# Antibody Fv variants against an HMA domain

The starting design was an antibody Fv set against an HMA domain-containing protein from Pseudomonadota. Its VH loops met the target's helices and neighbouring loops, while the first VL loop reached from a helix across to the strands.

Target sequence: MSAATVHTFQVEGMTCQHCVKAVTEAVKAVDASAEVKVQLSSGVVQVTSAQSDDALIIAIAEAGYGAGLA

Starting design: VH: QVQLVQSGAEVKKPGSSVKVSCKASGYTSDSYNINWVRQAPGQGLEYLGIIHLDGDNVNYNEKFKGRVTITADKSTSTAYMELSSLRSEDTAVYYCARAYPDEKNPLVYKAVWGQGTMVTVSS VL: DVVMTQSPLSLPVTLGQPASISCRSSQSLQSSRWITILYWFQQRPGQSPRRLIYQVSNRDSGVPDRFSGSGSGTDFTLKISRVEAEDVGVYYCMQQYRQPRTFGQGTKLEIK

This is the structural model for those sequences.
């Protein structure tokens, strides 16, 4: 994998503050070094990772949330 | 390795409630979800809702609004689905299920299902 | 609700031959920015369902490579390249693009 880049996603189904941990754990399962920033009010999630958009979106979707490019 | 074990079969009368448990074991991750699905005899699958065990985040199928309550006990890794005001059409096998990343290749996923809990509603 | 329609509902197949199951959604499951979230499940007689495919075309860990998924928009397909006796059961598609998540009605695969 090449250098880490910032990915910006729109995530659906995050209804509480503790959803941040669930989304973060899902992303870190595919990239332990990833940085994750969640804006609960908008559903926007920024991920700094060398993984592809598709891999990161799949990780979030498999955690039970909706996800796509923002 | 990852297993979901559900509580035993139940026979209930119309108007009562049932609470089905789903205990997870063999997990290596702190955060995971439990989906609930049912299947009436001889019929297809119907989605009920999802809970994330690390928080109080529950998303329900609106069809069941007001009758289904999904909860969890993080200390025992157990999720619960309670269905109230039971009717005969609620007779079904109730399943819990979870997806998680493969330990060898975290870019690949797998799902595990509980064994199912038969709930029979009859007068 | 998004309605998922499967065809055929009954699918007799000769051992070793290919099988193809169609799933059509009442609304597009695709946009320019979203990955389509479409699953395939197998339920063998007397057993719990088993997920085969996630997000249209990705096999779950441990699923044989004779199973493949494809499709976009409203049309999705599960293919089995060479049917084996253990493949007997009912196959369901499910969408996770719009709430509530909904399943197709199922396709019963049988060996002739």

Numbering runs sequentially along each chain. Binder residues are labelled VH or VL, and unlabelled residues belong to the target. Target E62 lay against VH Y109, formed a salt bridge with VL R51 and hydrogen-bonded to VL Y39. Nearby, VL I35 and VL I37 rested on I57 and A61.

All structures, and every gain or loss in binding, were predicted by computation and never checked experimentally. Each variant was compared with the parent sequence, the best design up to that point, and only a superior variant replaced it.

## 1. VH position 32

VH Y32, which had no stable contact with the target, was mutated to K. The variant was about level with the parent sequence by the score. Lysine made no lasting contact either, suggesting that this side chain mattered little to the interface.

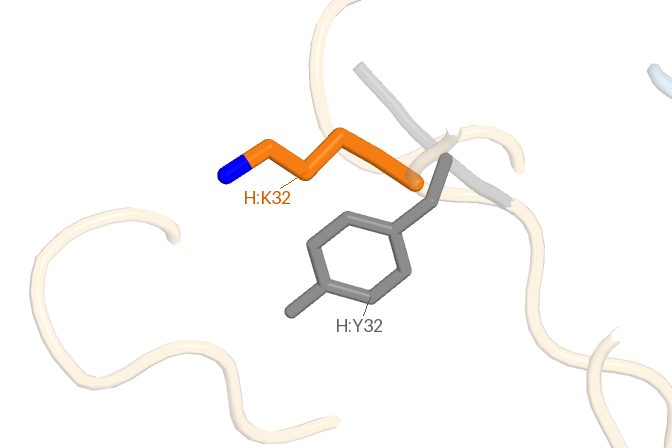
Y to K at VH position 32, with the old side chain gray and the new one orange; target residues, otherwise blue, are too distant to appear. Here and below, any dashes link polar atoms that lie close in one sampled model; only those that persist from model to model count as bonds in the text.

## 2. VH position 109

The mutation Y to V at VH position 109 removed the ring lying against I58 and E62. By the score, the result was inferior. No reliable pose emerged, but valine was probably too short to cover the same stretch of helix.

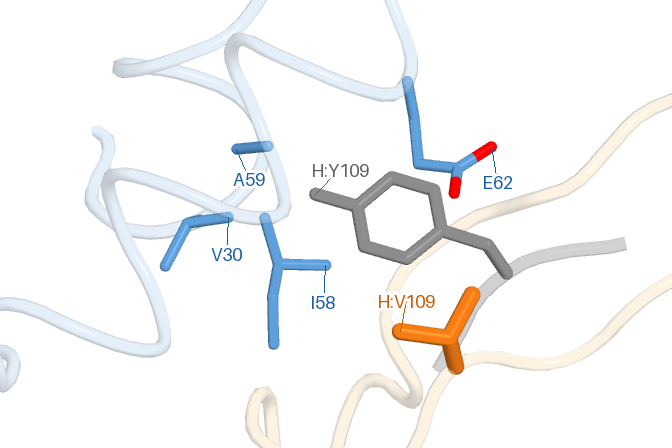
Y to V at VH position 109, with target V30, I58, A59 and E62.

## 3. VH positions 54, 57 and 109

This variant combined D to W at position 54, N to H at 57 and Y to V at 109, all in VH. The aspartate had formed a salt bridge with K21, the asparagine had hydrogen-bonded to T15 and Y65 and touched C19, and the tyrosine had covered I58 and E62. The combination scored as inferior. It could not be placed with confidence, and losing the tyrosine, already unfavourable alone, may have been enough.

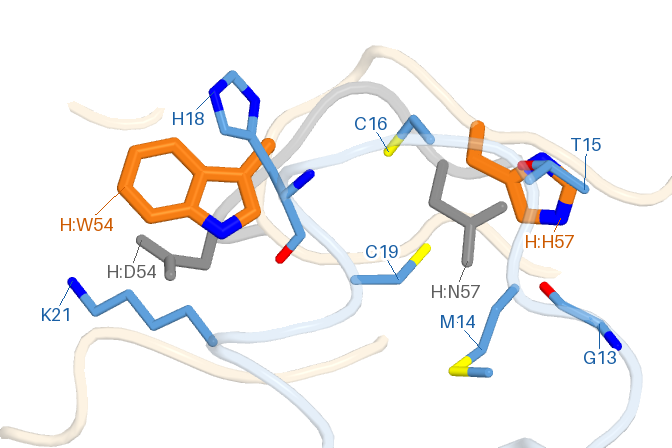
VH D to W at 54 and N to H at 57, overlaid on the earlier pose near target T15, C19 and K21.

## 4. VH positions 31 and 101

S to K at VH position 31 accompanied P to F at VH position 101. The serine had rested on E25, and the proline had grazed A29. This pair was inferior by the score. Its pose was uncertain, so crowding by either larger side chain remained only a possibility.

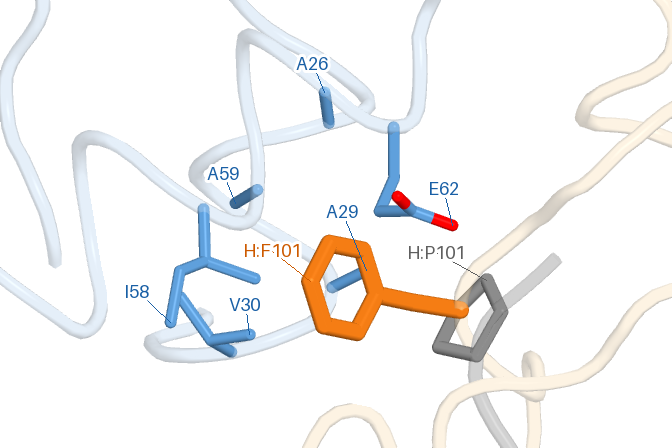
P to F at VH position 101, overlaid on the earlier pose near target A29, V30 and E62.

## 5. VH position 57

N to P at VH position 57 replaced the partner of T15, C19 and Y65. The score was essentially unchanged. Proline held no steady contact, and VH H52 lost its bond to the A63 backbone, so these interactions appeared dispensable.

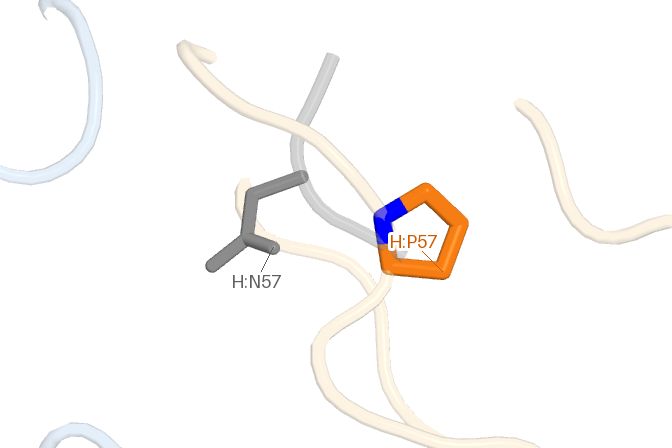
N to P at VH position 57, with the old binder overlaid on the new pose and no target residue in range.

## 6. VH position 32 and VL position 31

Y to K at VH position 32 was paired with S to A at VL position 31. Neither original residue touched the target consistently. The variant was superior by the score, and both mutations entered the parent sequence.

The pose shifted, bringing VL A31 lightly against I57, A67, G68 and L69. VH I50, N59 and P106 gained contacts, while VH H52 left Y65 and VH L107 left V30. Since the lysine alone had been neutral, the alanine probably helped, perhaps by suiting this nonpolar patch better than serine.

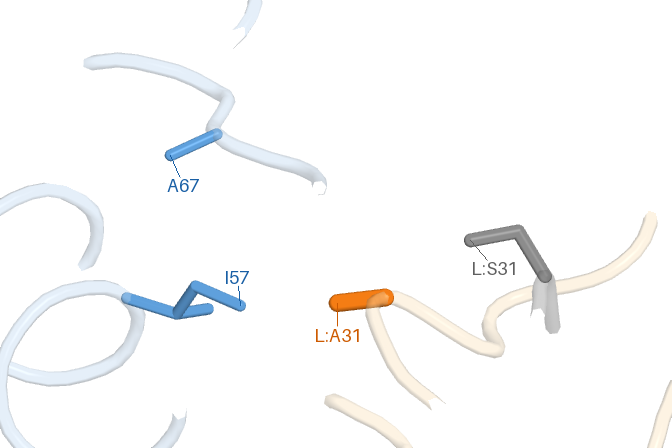
S to A at VL position 31 near target I57 and A67, with the old binder overlaid on the new pose.

## 7. VH position 54 and VL position 32

The mutations were D to L at VH position 54, which now only brushed K21, and S to R at VL position 32, which hydrogen-bonded to target D54. Together they proved inferior by the score. Leucine settled on E25, but arginine found no stable partner. Losing the serine's bond may have contributed, although neither mutation was tested alone.

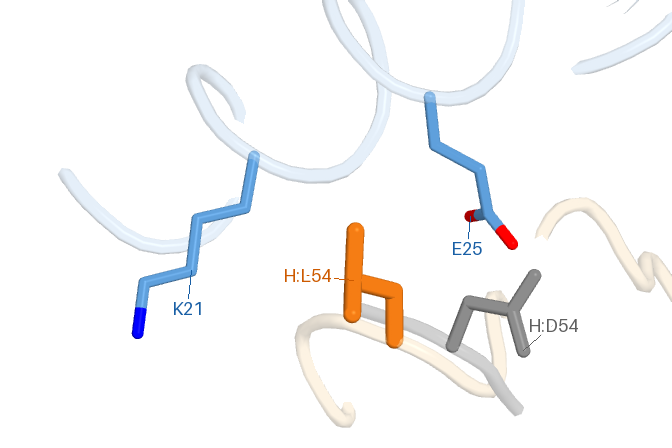
D to L at VH position 54, with target K21 and E25.

## 8. VL positions 35 and 99

In VL, I to V at position 35 came with Q to M at position 99. The isoleucine had lain on target D54 and I58, while the glutamine had bonded to the G64 backbone and, through its own backbone, to E12. The variant roughly tied with the parent sequence. Valine kept the same partners, and methionine retained the E12 bond while covering E12, G13, G64 and Y65. Gains and losses across the interface may have cancelled.

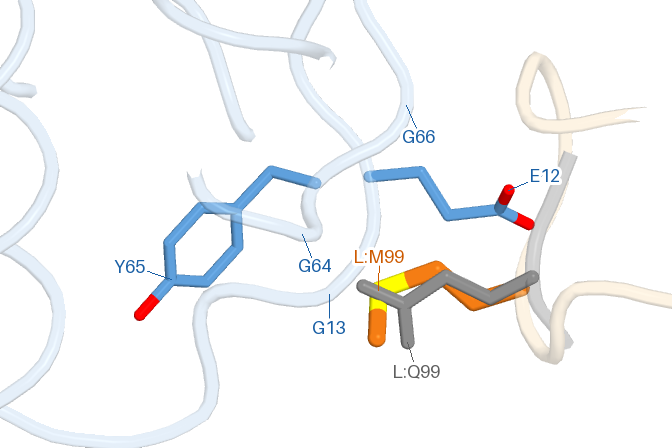
Q to M at VL position 99, with target E12, G13, G64 and Y65.

## 9. VL position 99

Q to L at VL position 99 changed that same partner of E12 and G64 on its own. Superior by the score, this variant became the parent sequence. Leucine kept the backbone bond to E12 and pressed against E12 and Y65. VH N33 regained a bond to the E62 backbone and VL Y97 met A67, though some other contacts were lost. A compact nonpolar side chain seemed to suit this spot, perhaps more than flexible methionine.

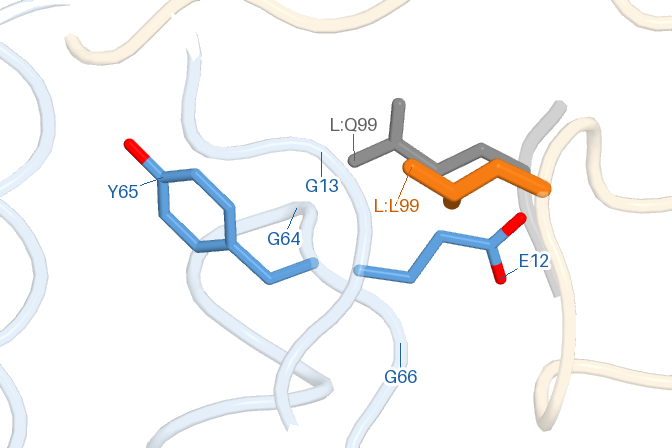
Q to L at VL position 99, with target E12, G64 and Y65.

## 10. VH position 56

VH D56, which leaned on H18, was mutated to L. By the score, little changed. Leucine only skimmed H18, K21, A22 and E25, probably burying too little surface to help.

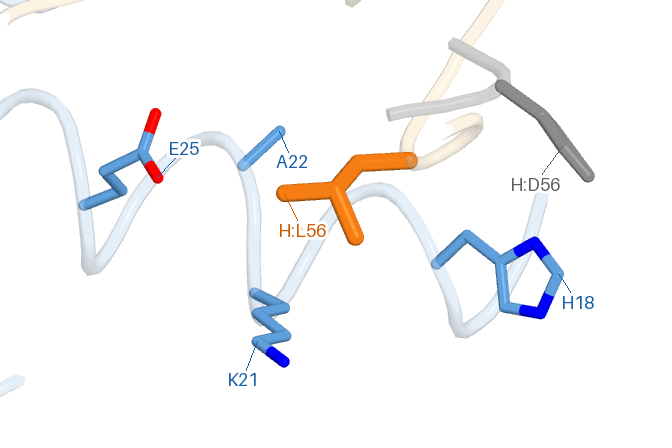
D to L at VH position 56, with target H18, K21, A22 and E25.

## 11. VL position 31

A to M at VL position 31 enlarged a residue whose backbone now hydrogen-bonded to that of L69. The variant was far inferior by the score. That bond survived and methionine contacted A67, so the contacts did not explain the drop. A long side chain may have been hard to fit so close to the strand.

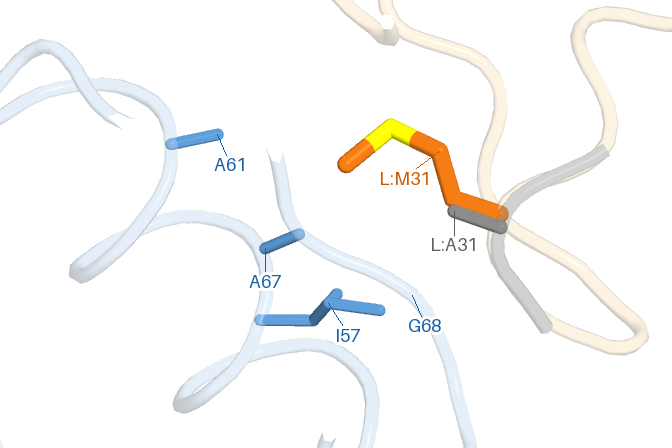
A to M at VL position 31, with target I57, A61, A67 and G68.

## 12. VH position 33 and VL position 99

N to T at VH position 33 was combined with L to Q at VL position 99. The asparagine had bonded to the E62 backbone, and the leucine had covered E12 and Y65. The score marked this variant as inferior. Threonine merely grazed E62 and A63, glutamine bonded to the G64 backbone, and VL contacts with A67 and L69 disappeared. This agreed with the earlier preference for leucine, leaving the threonine's effect unresolved.

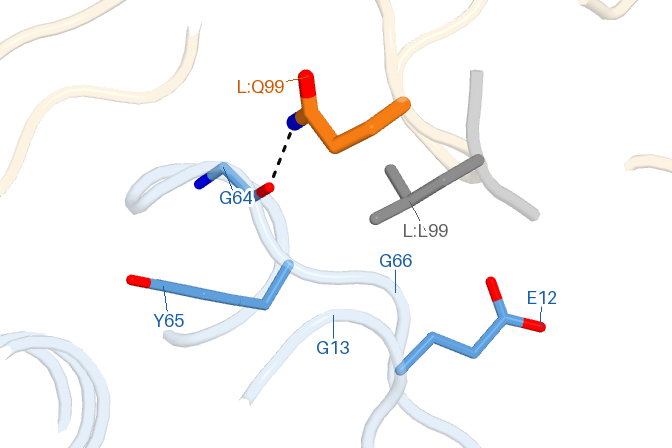
L to Q at VL position 99, with target E12, G64 and Y65.

## 13. VL position 97

Y to V at VL position 97 replaced a ring resting on A67. The outcome was inferior by the score. Valine scarcely reached E12, G66 and A67, suggesting that the tyrosine's size was useful for meeting the strand.

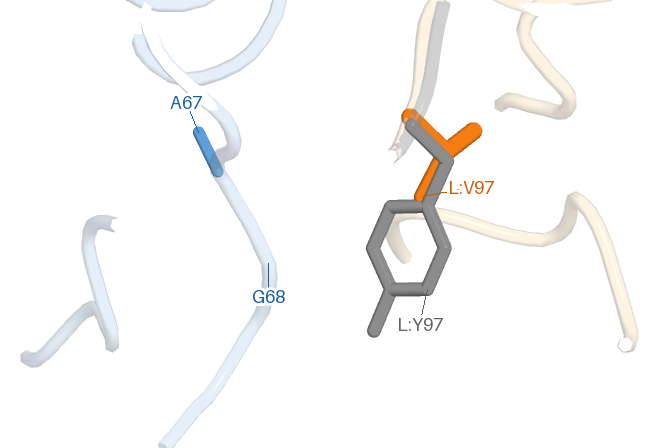
Y to V at VL position 97, with target A67 and G68.

## 14. VL positions 35, 37 and 101

VL received I to L at position 35, I to F at 37 and R to N at 101. VL I35 had covered target D54, I57 and I58, and VL I37 had brushed I57, I58, A61 and A67. The arginine had bonded to the A61 backbone. The variant scored as superior, and all three mutations were carried forward.

Leucine kept the same partners, phenylalanine packed against I57 and A61, and asparagine had no steady contact. Fuller coverage of the nonpolar helix face was a plausible cause, but no mutation was isolated.

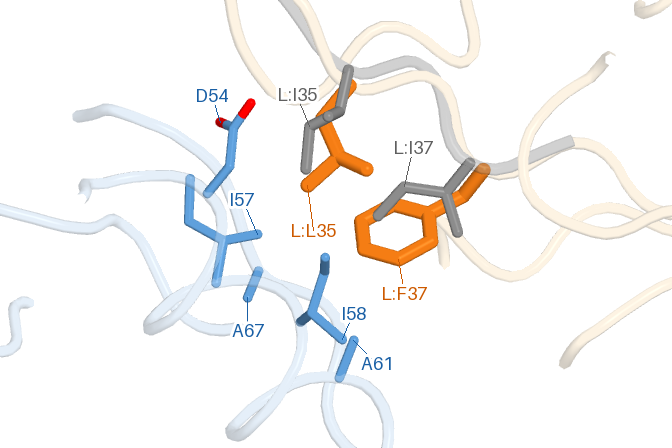
VL I to L at 35 and I to F at 37, with target D54, I57, I58 and A61.

## 15. VL position 35

L to Y at VL position 35 altered the residue seated on target D54, I57 and I58. By the score, this variant was far inferior. No dependable pose was found. The ring may have been too bulky for a site that had accommodated isoleucine, valine and leucine.

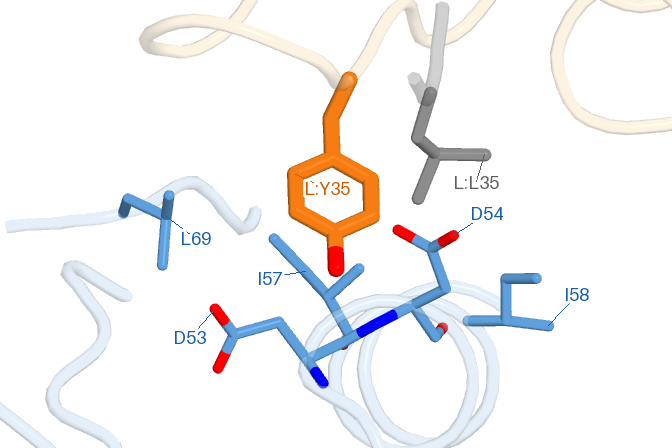
L to Y at VL position 35, with target D54, I57, I58 and L69.

## The best design and the target's preferences

Variant 14 was the best overall, far superior to the start by the score, and its interface was predicted with confidence.

Final design: VH: QVQLVQSGAEVKKPGSSVKVSCKASGYTSDSKNINWVRQAPGQGLEYLGIIHLDGDNVNYNEKFKGRVTITADKSTSTAYMELSSLRSEDTAVYYCARAYPDEKNPLVYKAVWGQGTMVTVSS VL: DVVMTQSPLSLPVTLGQPASISCRSSQSLQASRWLTFLYWFQQRPGQSPRRLIYQVSNRDSGVPDRFSGSGSGTDFTLKISRVEAEDVGVYYCMQQYRLPNTFGQGTKLEIK

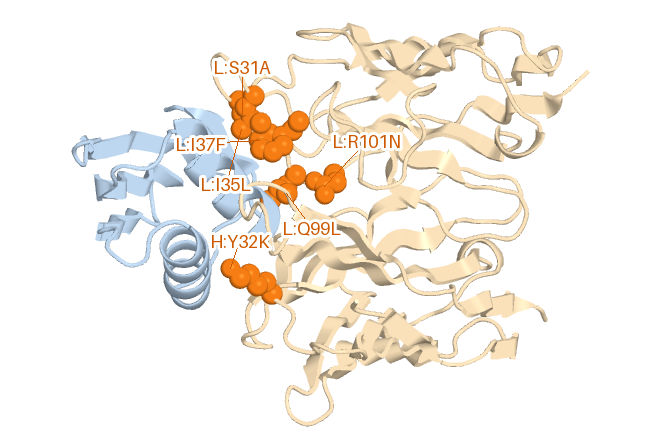
The final complex, with the target pale blue, the binder pale orange and side chains that differ from the start as orange spheres.

The predictions favoured covering the target helix from I57 to E62 with aromatic VH Y109 and aliphatic VL L35, accompanied in the best design by VL F37. Along the strands, they favoured small VL A31 beside L69, large VL Y97 on A67 and nonpolar VL L99 against E12 and the adjoining loop residue Y65. Hydrogen bonds from VL S32 to target D54 and from VH N33 to the E62 backbone looked worth keeping, though the evidence came from combined mutations.

The predictions most strongly disfavoured methionine at VL 31 and tyrosine at VL 35, and also opposed shrinking VH Y109 or VL Y97 to valine. The single mutations tried at VH 32, 56 and 57 made little difference.